# Shaping a nanobody against a cadherin domain of CDHR1

A tryptophan on a loop was the landmark of this site on the cadherin domain of human Cadherin-related family member 1 (CDHR1). Beside it lay a proline, a glutamine and a strand surface bearing leucine, histidine and tyrosine.

Target sequence: DSLYYVARIPENAPGGSSVVAVTAVDPDTGPWGEVKYSTYGTGADLFLIHPSTGLIYTQPWASLDAEATARYNFYVKAEDMEGKYSVAEVFITLLDVNDHPPQF

Starting nanobody: EVQLQASGGGFVQPGGSLRLSCAASGSTSDIYYMGWFRQAPGKEREFVSAISSYEGGSSYYADSVKGRFTISRDNSKNTVYLQMNSLRAEDTATYYCAPTYFDSNGGPYLYWGQGTQVTVSS

Backbone model:
Amino acid sequence: DSLYYVARIPENAPGGSSVVAVTAVDPDTGPWGEVKYSTYGTGADLFLIHPSTGLIYTQPWASLDAEATARYNFYVKAEDMEGKYSVAEVFITLLDVNDHPPQF
Amino acid sequence: EVQLQASGGGFVQPGGSLRLSCAASGSTSDIYYMGWFRQAPGKEREFVSAISSYEGGSSYYADSVKGRFTISRDNSKNTVYLQMNSLRAEDTATYYCAPTYFDSNGGPYLYWGQGTQVTVSS
């Protein structure tokens, strides 16, 4: 139930990794109301959302690389049974993985 | 369990077209995406295209096939199609379809089907 969500994940996260959970509340039925979640926007290509739980994951086939694209943003829609909806934005930053310690 | 039948492969000349089909039966109600992947001899399996199962869902394409391949589906038949146009020798591979499921712990996973061979040669 926020206007936006922020997450950070490592660039080498495997496909199917958890990213962030979103939550919408239907004002007519409160937190127990049924909503369906979906994503849209060009930044959403490598992510998916569970339509009932609001959990966002990387696509199982996704290959993330912070050097190529370090940030993603896209929209989540939460829709009730009557077709009324609200939208929140998700911002995801990839964390660069450094395998080498500093050397003198 | 889901049963997957990929078909439509064959021999075709460069510039030609083929349409692949992936028919799913059995446990199909929980499929969230259907993807096409390919593997040429001596290479790793690579993503080709995917289509969402839910209303208003999107289609996705690897850069190497954008503008040439089109993914579509017929929900009444639980079948996904890959229309492949302007085929090139580098498109030669075994093509696999793989649905995406959420397991009981809520995470997504791919289930791999059998492949169909596409050969693009003079």
């Amino acid at each position: 139930d926020s206007l936006y969500y922020v997450a950070r994940i490592p660039e080498n996260a495997p496909g199917g990794s958890s990213v962030v959970a979103v939550t919408a509340v239907d004002p007519d039925t409160g937190p127990w109301g049924e909503v369906k979640y979906s994503t849209y926007g060009t930044g959403a290509d490598l992510f998916l959302i569970h339509p009932s739980t609001g959990l966002i994951y990387t696509q199982p086939w996704a290959s993330l690389d912070a050097e190529a694209t370090a940030r993603y943003n896209f929209y989540v829609k939460a829709e009730d049974m009557e077709g009324k909806y609200s939208v929140a934005e998700v911002f995801i930053t990839l964390l660069d993985v450094n395998d080498h310690p500093p050397q003198f | 369990e889901v049963q997957l039948q990929a078909s439509g492969g064959g021999f075709v000349q460069p510039g030609g077209s083929l349409r692949l089909s992936c028919a799913a039966s059995g446990s199909t109600s929980d499929i969230y995406y259907m993807g096409w992947f390919r593997q040429a001899p001596g290479k790793e399996r690579e993503f080709v295209s995917a289509i969402s199962s839910y209303e208003g869902g999107s289609s996705y394409y690897a850069d190497s096939v954008k503008g040439r391949f089109t993914i579509s589906r017929d929900n009444s038949k639980n079948t996904v199609y890959l229309q492949m146009n302007s085929l090139r020798a580098e498109d030669t591979a075994t093509y696999y379809c793989a649905p995406t499921y959420f397991d009981s712990n809520g995470g997504p996973y791919l289930y791999w089907g059998q492949g169909t061979q596409v050969t693009v040669s003079s």

All structures and binding effects here were computed, so experiments might tell a different story. Numbering runs sequentially along each chain and follows no antibody scheme.

At the start, the binder's F37, F47, A50 and Y60 surrounded that tryptophan, target W61. In CDR1, Y32 rested on target P51, and Y33 met target L48 and Q59. CDR3 lay across target L48, Y57 and P60. Each design was built on the current lead, initially this starting nanobody.

## The CDR3 base and the neighboring loops

The first design carried T100V in CDR3, and predicted binding was weaker. Threonine had sat against target P60, whereas the valine version could not be placed reliably on the target. The two side chains have nearly the same shape, so the hydroxyl may have mattered, perhaps by supporting the loop's conformation.

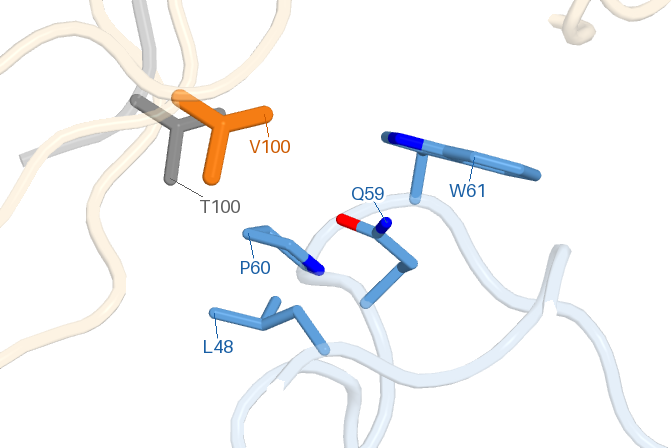
T100V near target L48, Q59, P60 and W61, with the old side chain in gray, the new one in orange and target residues in blue. Dashes in these pictures mark polar contacts in a single prediction; the text goes by what most predictions agree on, which may be fewer bonds.

Y32H+S52N, in CDR1 and CDR2, improved predicted binding and became the current lead. H32 gave up the tyrosine's contact with target P51 and only grazed K36, while N52 brushed target T39 where serine had had no steady partner. Elsewhere, binder Y54 gained packing against target S38 and binder T100 against target L48, although binder Y33 lost its packing and hydrogen bond with target Q59. The benefit may have come from a small shift of the whole interface, and neither change could be credited alone.

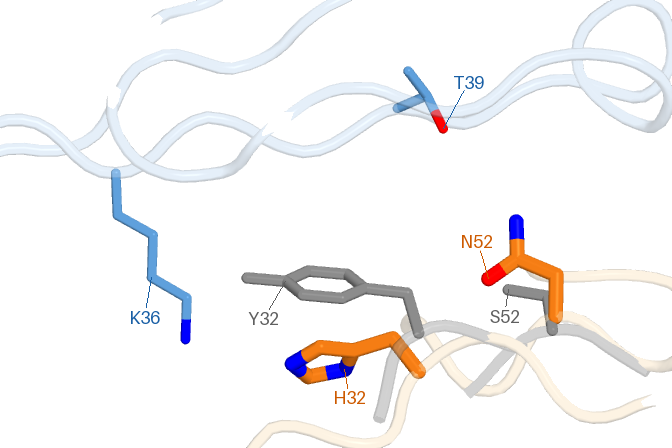
Y32H+S52N near target K36 and T39, with the old binder laid onto the new pose.

With H32R+Y33N+S58M, predicted affinity was much lower. R32 skimmed target P51 instead of K36, and N33 traded the aromatic ring's contact with target L48 for a hydrogen bond to Q59. In CDR2, serine 58 had donated a hydrogen bond to target D45, which methionine could only lean against. Losing both a ring and a polar partner for the carboxylate plausibly outweighed the new bond.

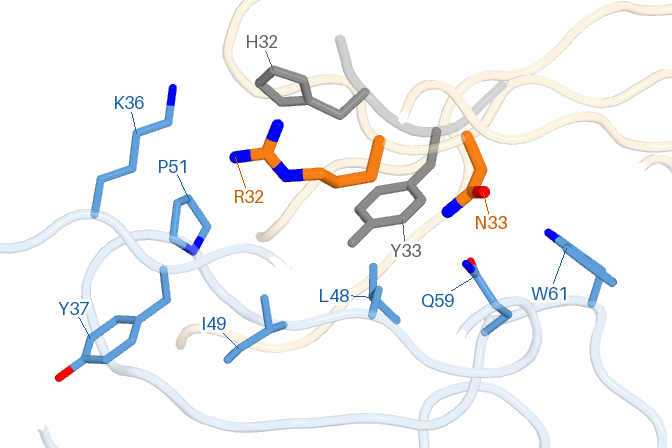
Y33N and H32R with target K36, L48, P51, Q59 and W61.

T100V, tried again on the new lead, was computed to be strongly unfavorable. Threonine now touched target L48 as well as P60, and valine again left no dependable binding arrangement. Hydrophobic neighbors apparently did not make a more hydrophobic residue welcome here.

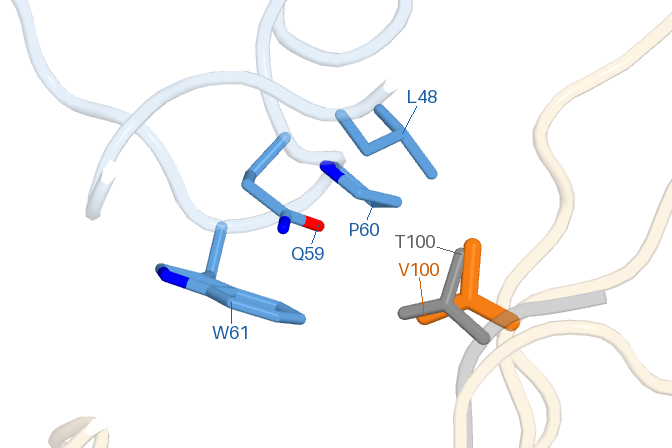
T100V beside target L48, Q59, P60 and W61.

## CDR3 across the strand surface

F102L+L110F changed two CDR3 residues, and predicted binding was far weaker. Binder F102 had spanned target L48, H50, P51 and Y57, while binder L110 had rested on target P60. No convincing complex emerged afterward. Leucine may have covered too little of the broad patch, or phenylalanine may have crowded the proline.

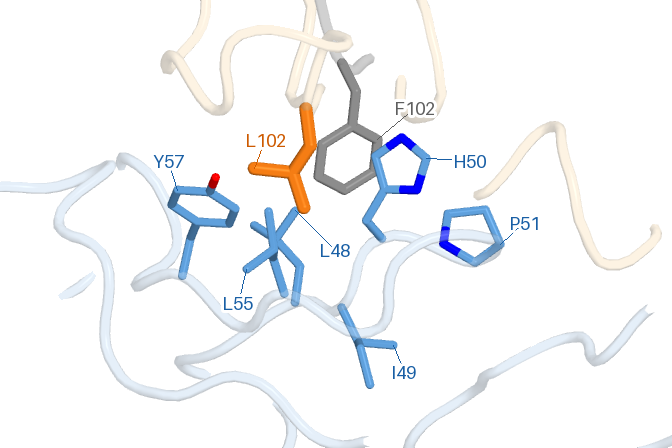
F102L among target L48, H50, P51 and Y57.

G106W sharply reduced predicted binding. This CDR3 glycine had made a backbone hydrogen bond to target Y57, and with tryptophan the binder's position became uncertain. Glycine permits close approaches and backbone angles that other residues resist, and either property could have supported that bond.

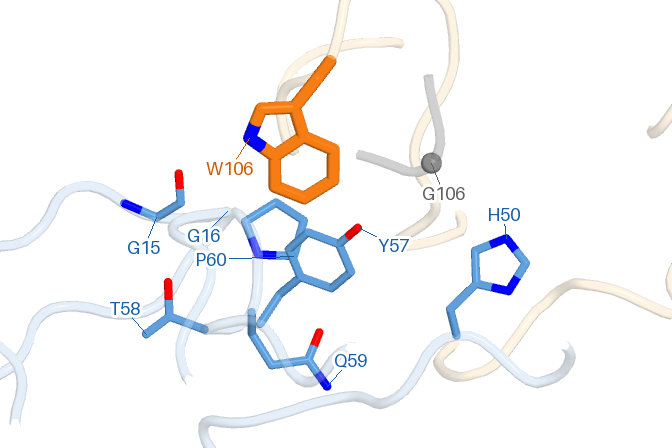
G106W near target G16, H50, Y57 and P60, with the variant laid onto the earlier design's pose.

For T100I+G106I, predicted affinity was lower. I100 kept threonine's contacts with target L48 and P60, but I106 lost the hydrogen bond to target Y57 and found no steady replacement. Binder Y60 also came away from target L46 and W61, and binder F102 from target P51. The disturbance thus spread beyond the changed residues, though either could have caused it.

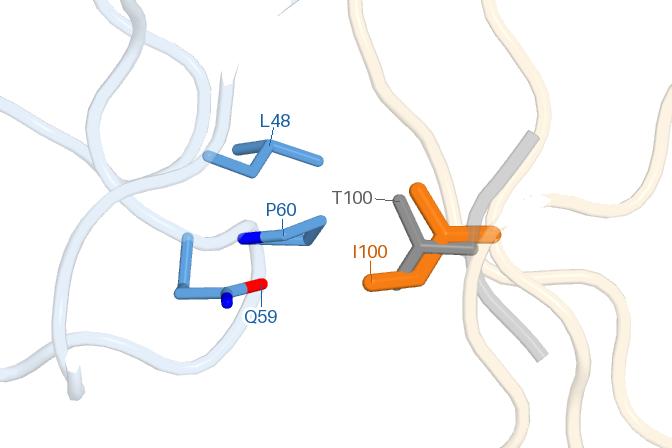
T100I with target L48, Q59 and P60.

A50S+Y54G+F102L, spanning CDR2 and CDR3, was computed to be unfavorable. All three contacts thinned: S50 only grazed target W61, G54 hardly reached target S38, and L102 kept target L48, H50 and Y57 but lost P51. Binder T100's contact with target L48 disappeared too, as did binder G106's bond to target Y57. Leucine could evidently fit at 102, but it seemed to cover the patch less fully than a flat ring.

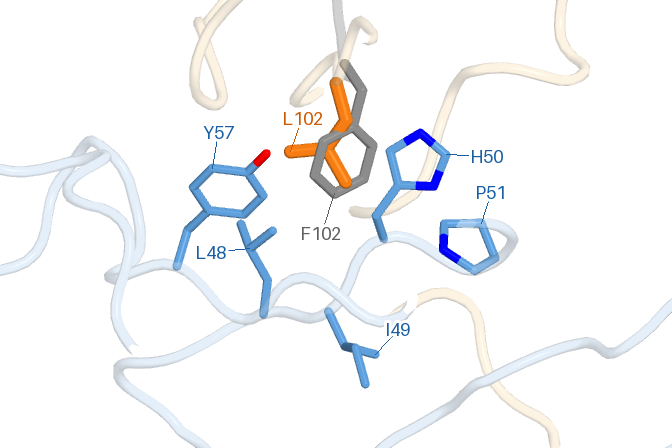
F102L against target L48, I49, H50, P51 and Y57.

Predicted binding was much weaker with A50R+N52L+P108Q, and the complex could not be modelled with confidence. Binder A50 had sat against target W61, and binder N52 had only brushed target T39. The CDR3 proline had contacted target G16, L48, Y57 and P60. A long charged residue beside the tryptophan and the loss of a rigid, well-packed proline were both plausible causes.

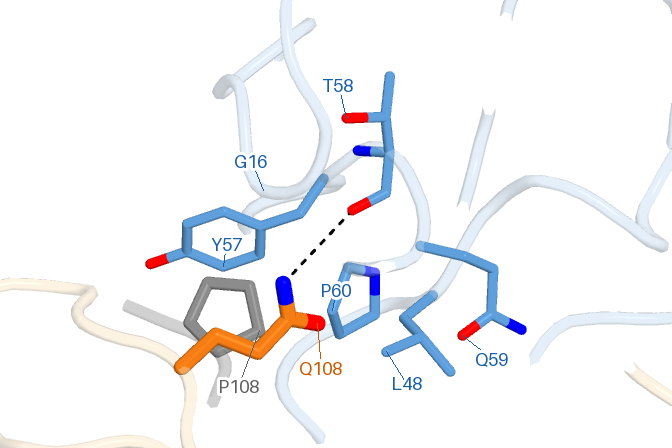
P108Q with target G16, L48, Y57 and P60.

G106Y gave far lower predicted affinity. Where glycine had bonded through its backbone to target Y57, tyrosine left the binder without a reliable placement. Together with the tryptophan and isoleucine designs, this suggested that the loop had little tolerance for bulk at 106.

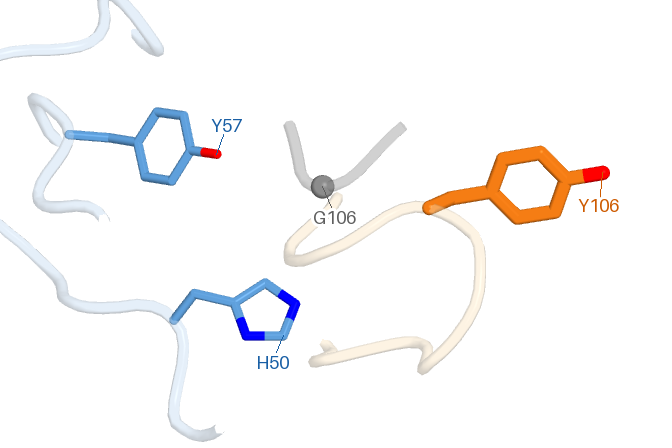
G106Y near target H50 and Y57, with the variant laid onto the earlier design's pose.

## Around the target tryptophan and the rim

Y33W+Y101L+G107V made predicted binding stronger and was carried forward as the current lead. Tyrosine 33 had contacted target L48, whereas the larger indole reached target D45, Q59 and W61. In CDR3, position 101 had no steady target contact before or after, and position 107 still just brushed target Y57. The gain came despite lost packing of binder Y54, T100 and P108 against target S38, L48 and G16, respectively. W33's broader coverage was the likeliest explanation, although this design did not isolate it.

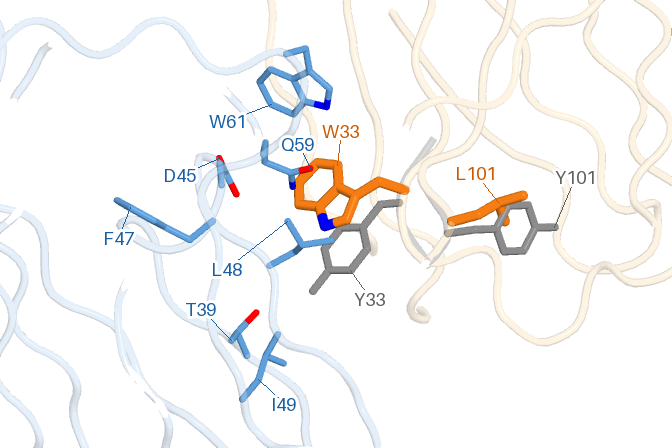
Y33W and Y101L with target D45, L48, Q59 and W61.

A50K+Y54M+L110I greatly reduced predicted binding and yielded no trustworthy complex. Beforehand, binder A50 had touched target W61, binder Y54 had grazed target S38, and binder L110 had lain on target P60. Like arginine earlier, lysine may have been too long and too charged for the space beside the tryptophan. Isoleucine's different branching at 110 could also have contributed.

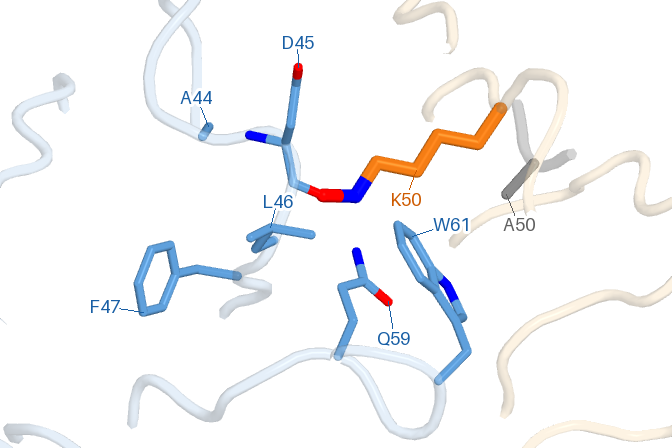
A50K near target D45, L46, Q59 and W61.

With Y54K alone, predicted affinity was higher, and this design became the current lead. The CDR2 tyrosine had made only glancing contact with target S38, and lysine had no steady partner, so the contacts did not explain the gain. A flexible charged residue may simply have suited an exposed rim better than a poorly packed ring.

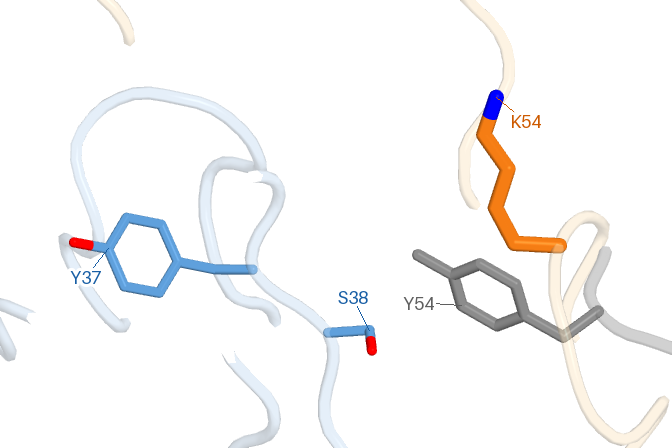
Y54K beside target Y37 and S38.

V107T left predicted binding essentially unchanged, so the lead kept valine. Both side chains touched target Y57 only lightly. Exchanging a methyl and a hydroxyl had mattered at binder position 100, but here it probably had little packing to disturb.

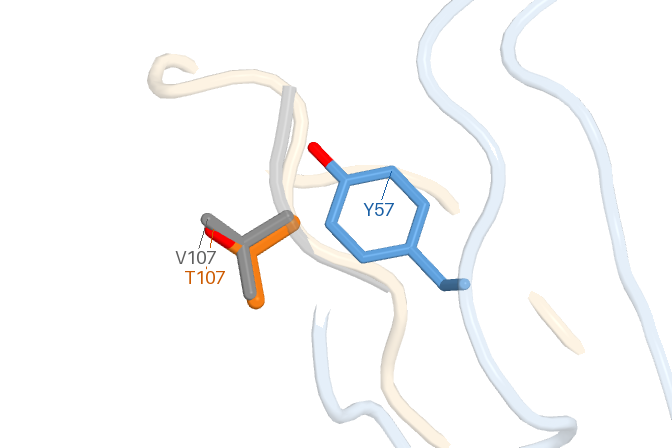
V107T next to target Y57.

## The charged edges and the central patch

D30N+W33Y+S58E was computed to be highly unfavorable. Binder position 30 had no steady target contact in either form. Y33 retained target Q59 but lost D45 and W61. E58 made a backbone hydrogen bond with target D45, yet brought its own negative charge close to that carboxylate, where serine had been a neutral partner. Binder Y60 gained contact with target D45, while binder H32 lost the packing it had by then acquired on target P51. Charge repulsion and the smaller ring probably both contributed.

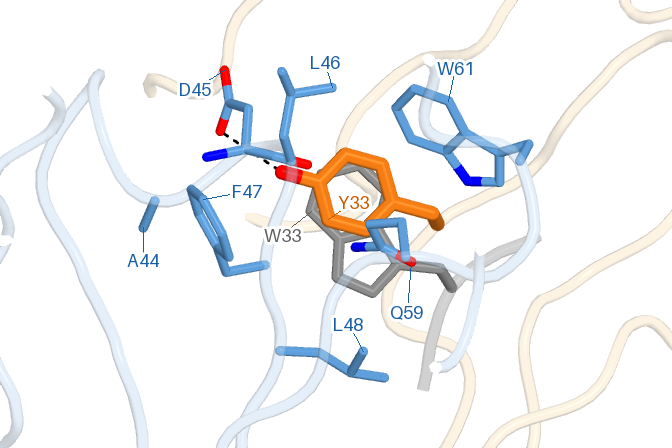
W33Y with target D45, L48, Q59 and W61.

Predicted binding was far weaker for F102Q+Y109T, which had no well-defined placement on the target. Binder F102 had covered target L48, H50, P51 and Y57, whereas binder Y109 had only skimmed target P60. Putting a polar amide on that largely nonpolar patch seemed the greater liability, though Y109 might have helped shape CDR3.

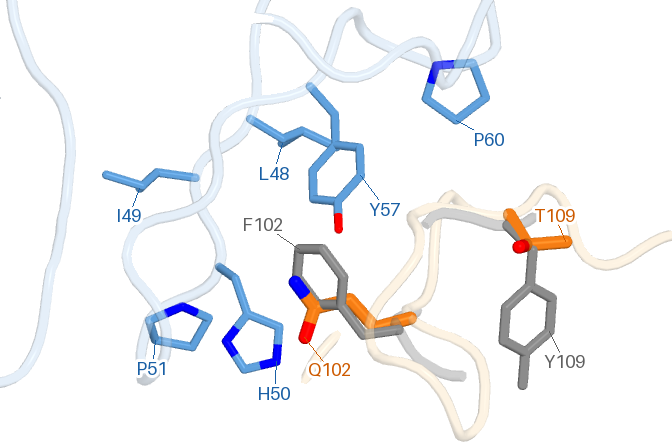
F102Q+Y109T near target L48, H50, P51, Y57 and P60.

T100Y led to much lower predicted affinity. Tyrosine kept threonine's contact with target P60, added L48 and Q59, and hydrogen bonded to the backbone of target T58. Binder K54 also gained a bond to the backbone of target T39. However, binder F37 lost target W61, and binder P108 lost target L48. The large ring may have wedged established packing apart, at a cost its new contacts could not repay.

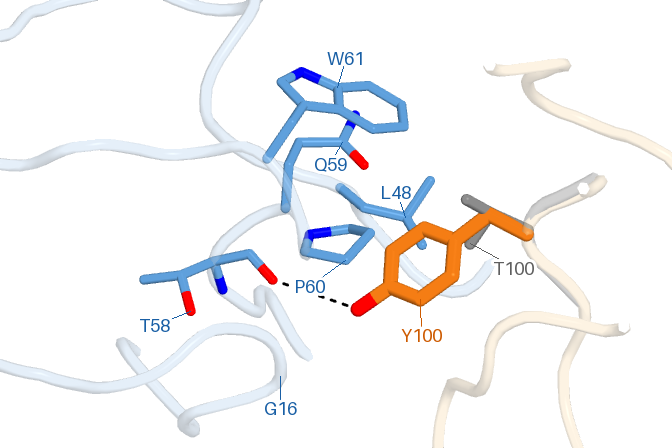
T100Y among target L48, T58, Q59, P60 and W61.

W33Y+E55R reduced predicted binding. Once more, Y33 held target Q59 but lost D45 and W61. In CDR2, E55 had formed a salt bridge with target K77 while lying near the like-charged E79. Arginine paired with neither and merely grazed target T39. Any relief from repulsion apparently failed to offset the lost bridge and the reduced aromatic packing.

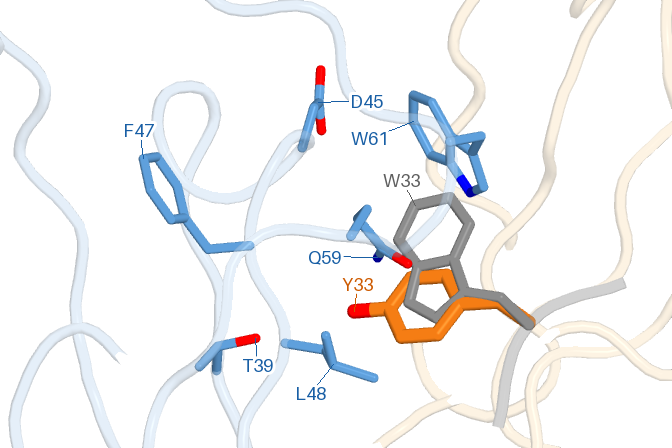
W33Y near target T39, D45, Q59 and W61.

## The whole interface

The best design overall was the lead established by Y54K, carrying Y32H+Y33W+S52N+Y54K+Y101L+G107V. Its predicted binding was much stronger than the starting nanobody's, and its interface was modelled with moderate confidence.

Final sequence: EVQLQASGGGFVQPGGSLRLSCAASGSTSDIHWMGWFRQAPGKEREFVSAINSKEGGSSYYADSVKGRFTISRDNSKNTVYLQMNSLRAEDTATYYCAPTLFDSNGVPYLYWGQGTQVTVSS

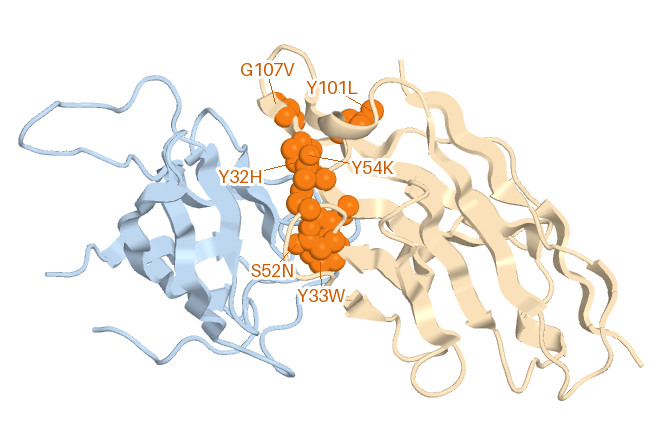
The whole final complex, with the target in pale blue, the binder in pale orange and side chains that differ from the start as orange spheres.

The predictions favored an aromatic enclosure for target W61, built from binder W33, F37, F47 and Y60 together with a small A50. The three framework aromatics were never varied, so their role rested on contacts alone. Over target L48, Y57 and P60, the preferred CDR3 had a small polar T100, a flat hydrophobic F102, a rigid P108 and an aliphatic L110, with G106 supplying a backbone hydrogen bond. At the edges, the best design paired neutral binder S58 with target D45 and binder E55 with target K77, and lysine did better than tyrosine at binder position 54.

The clearest things to avoid, each computed from single changes, were valine or tyrosine at binder position 100 and large aromatics at 106. Combined changes also argued, less directly, against long positive side chains at 50, smaller residues at 33, loss of the ring at 102 and an acid next to target D45.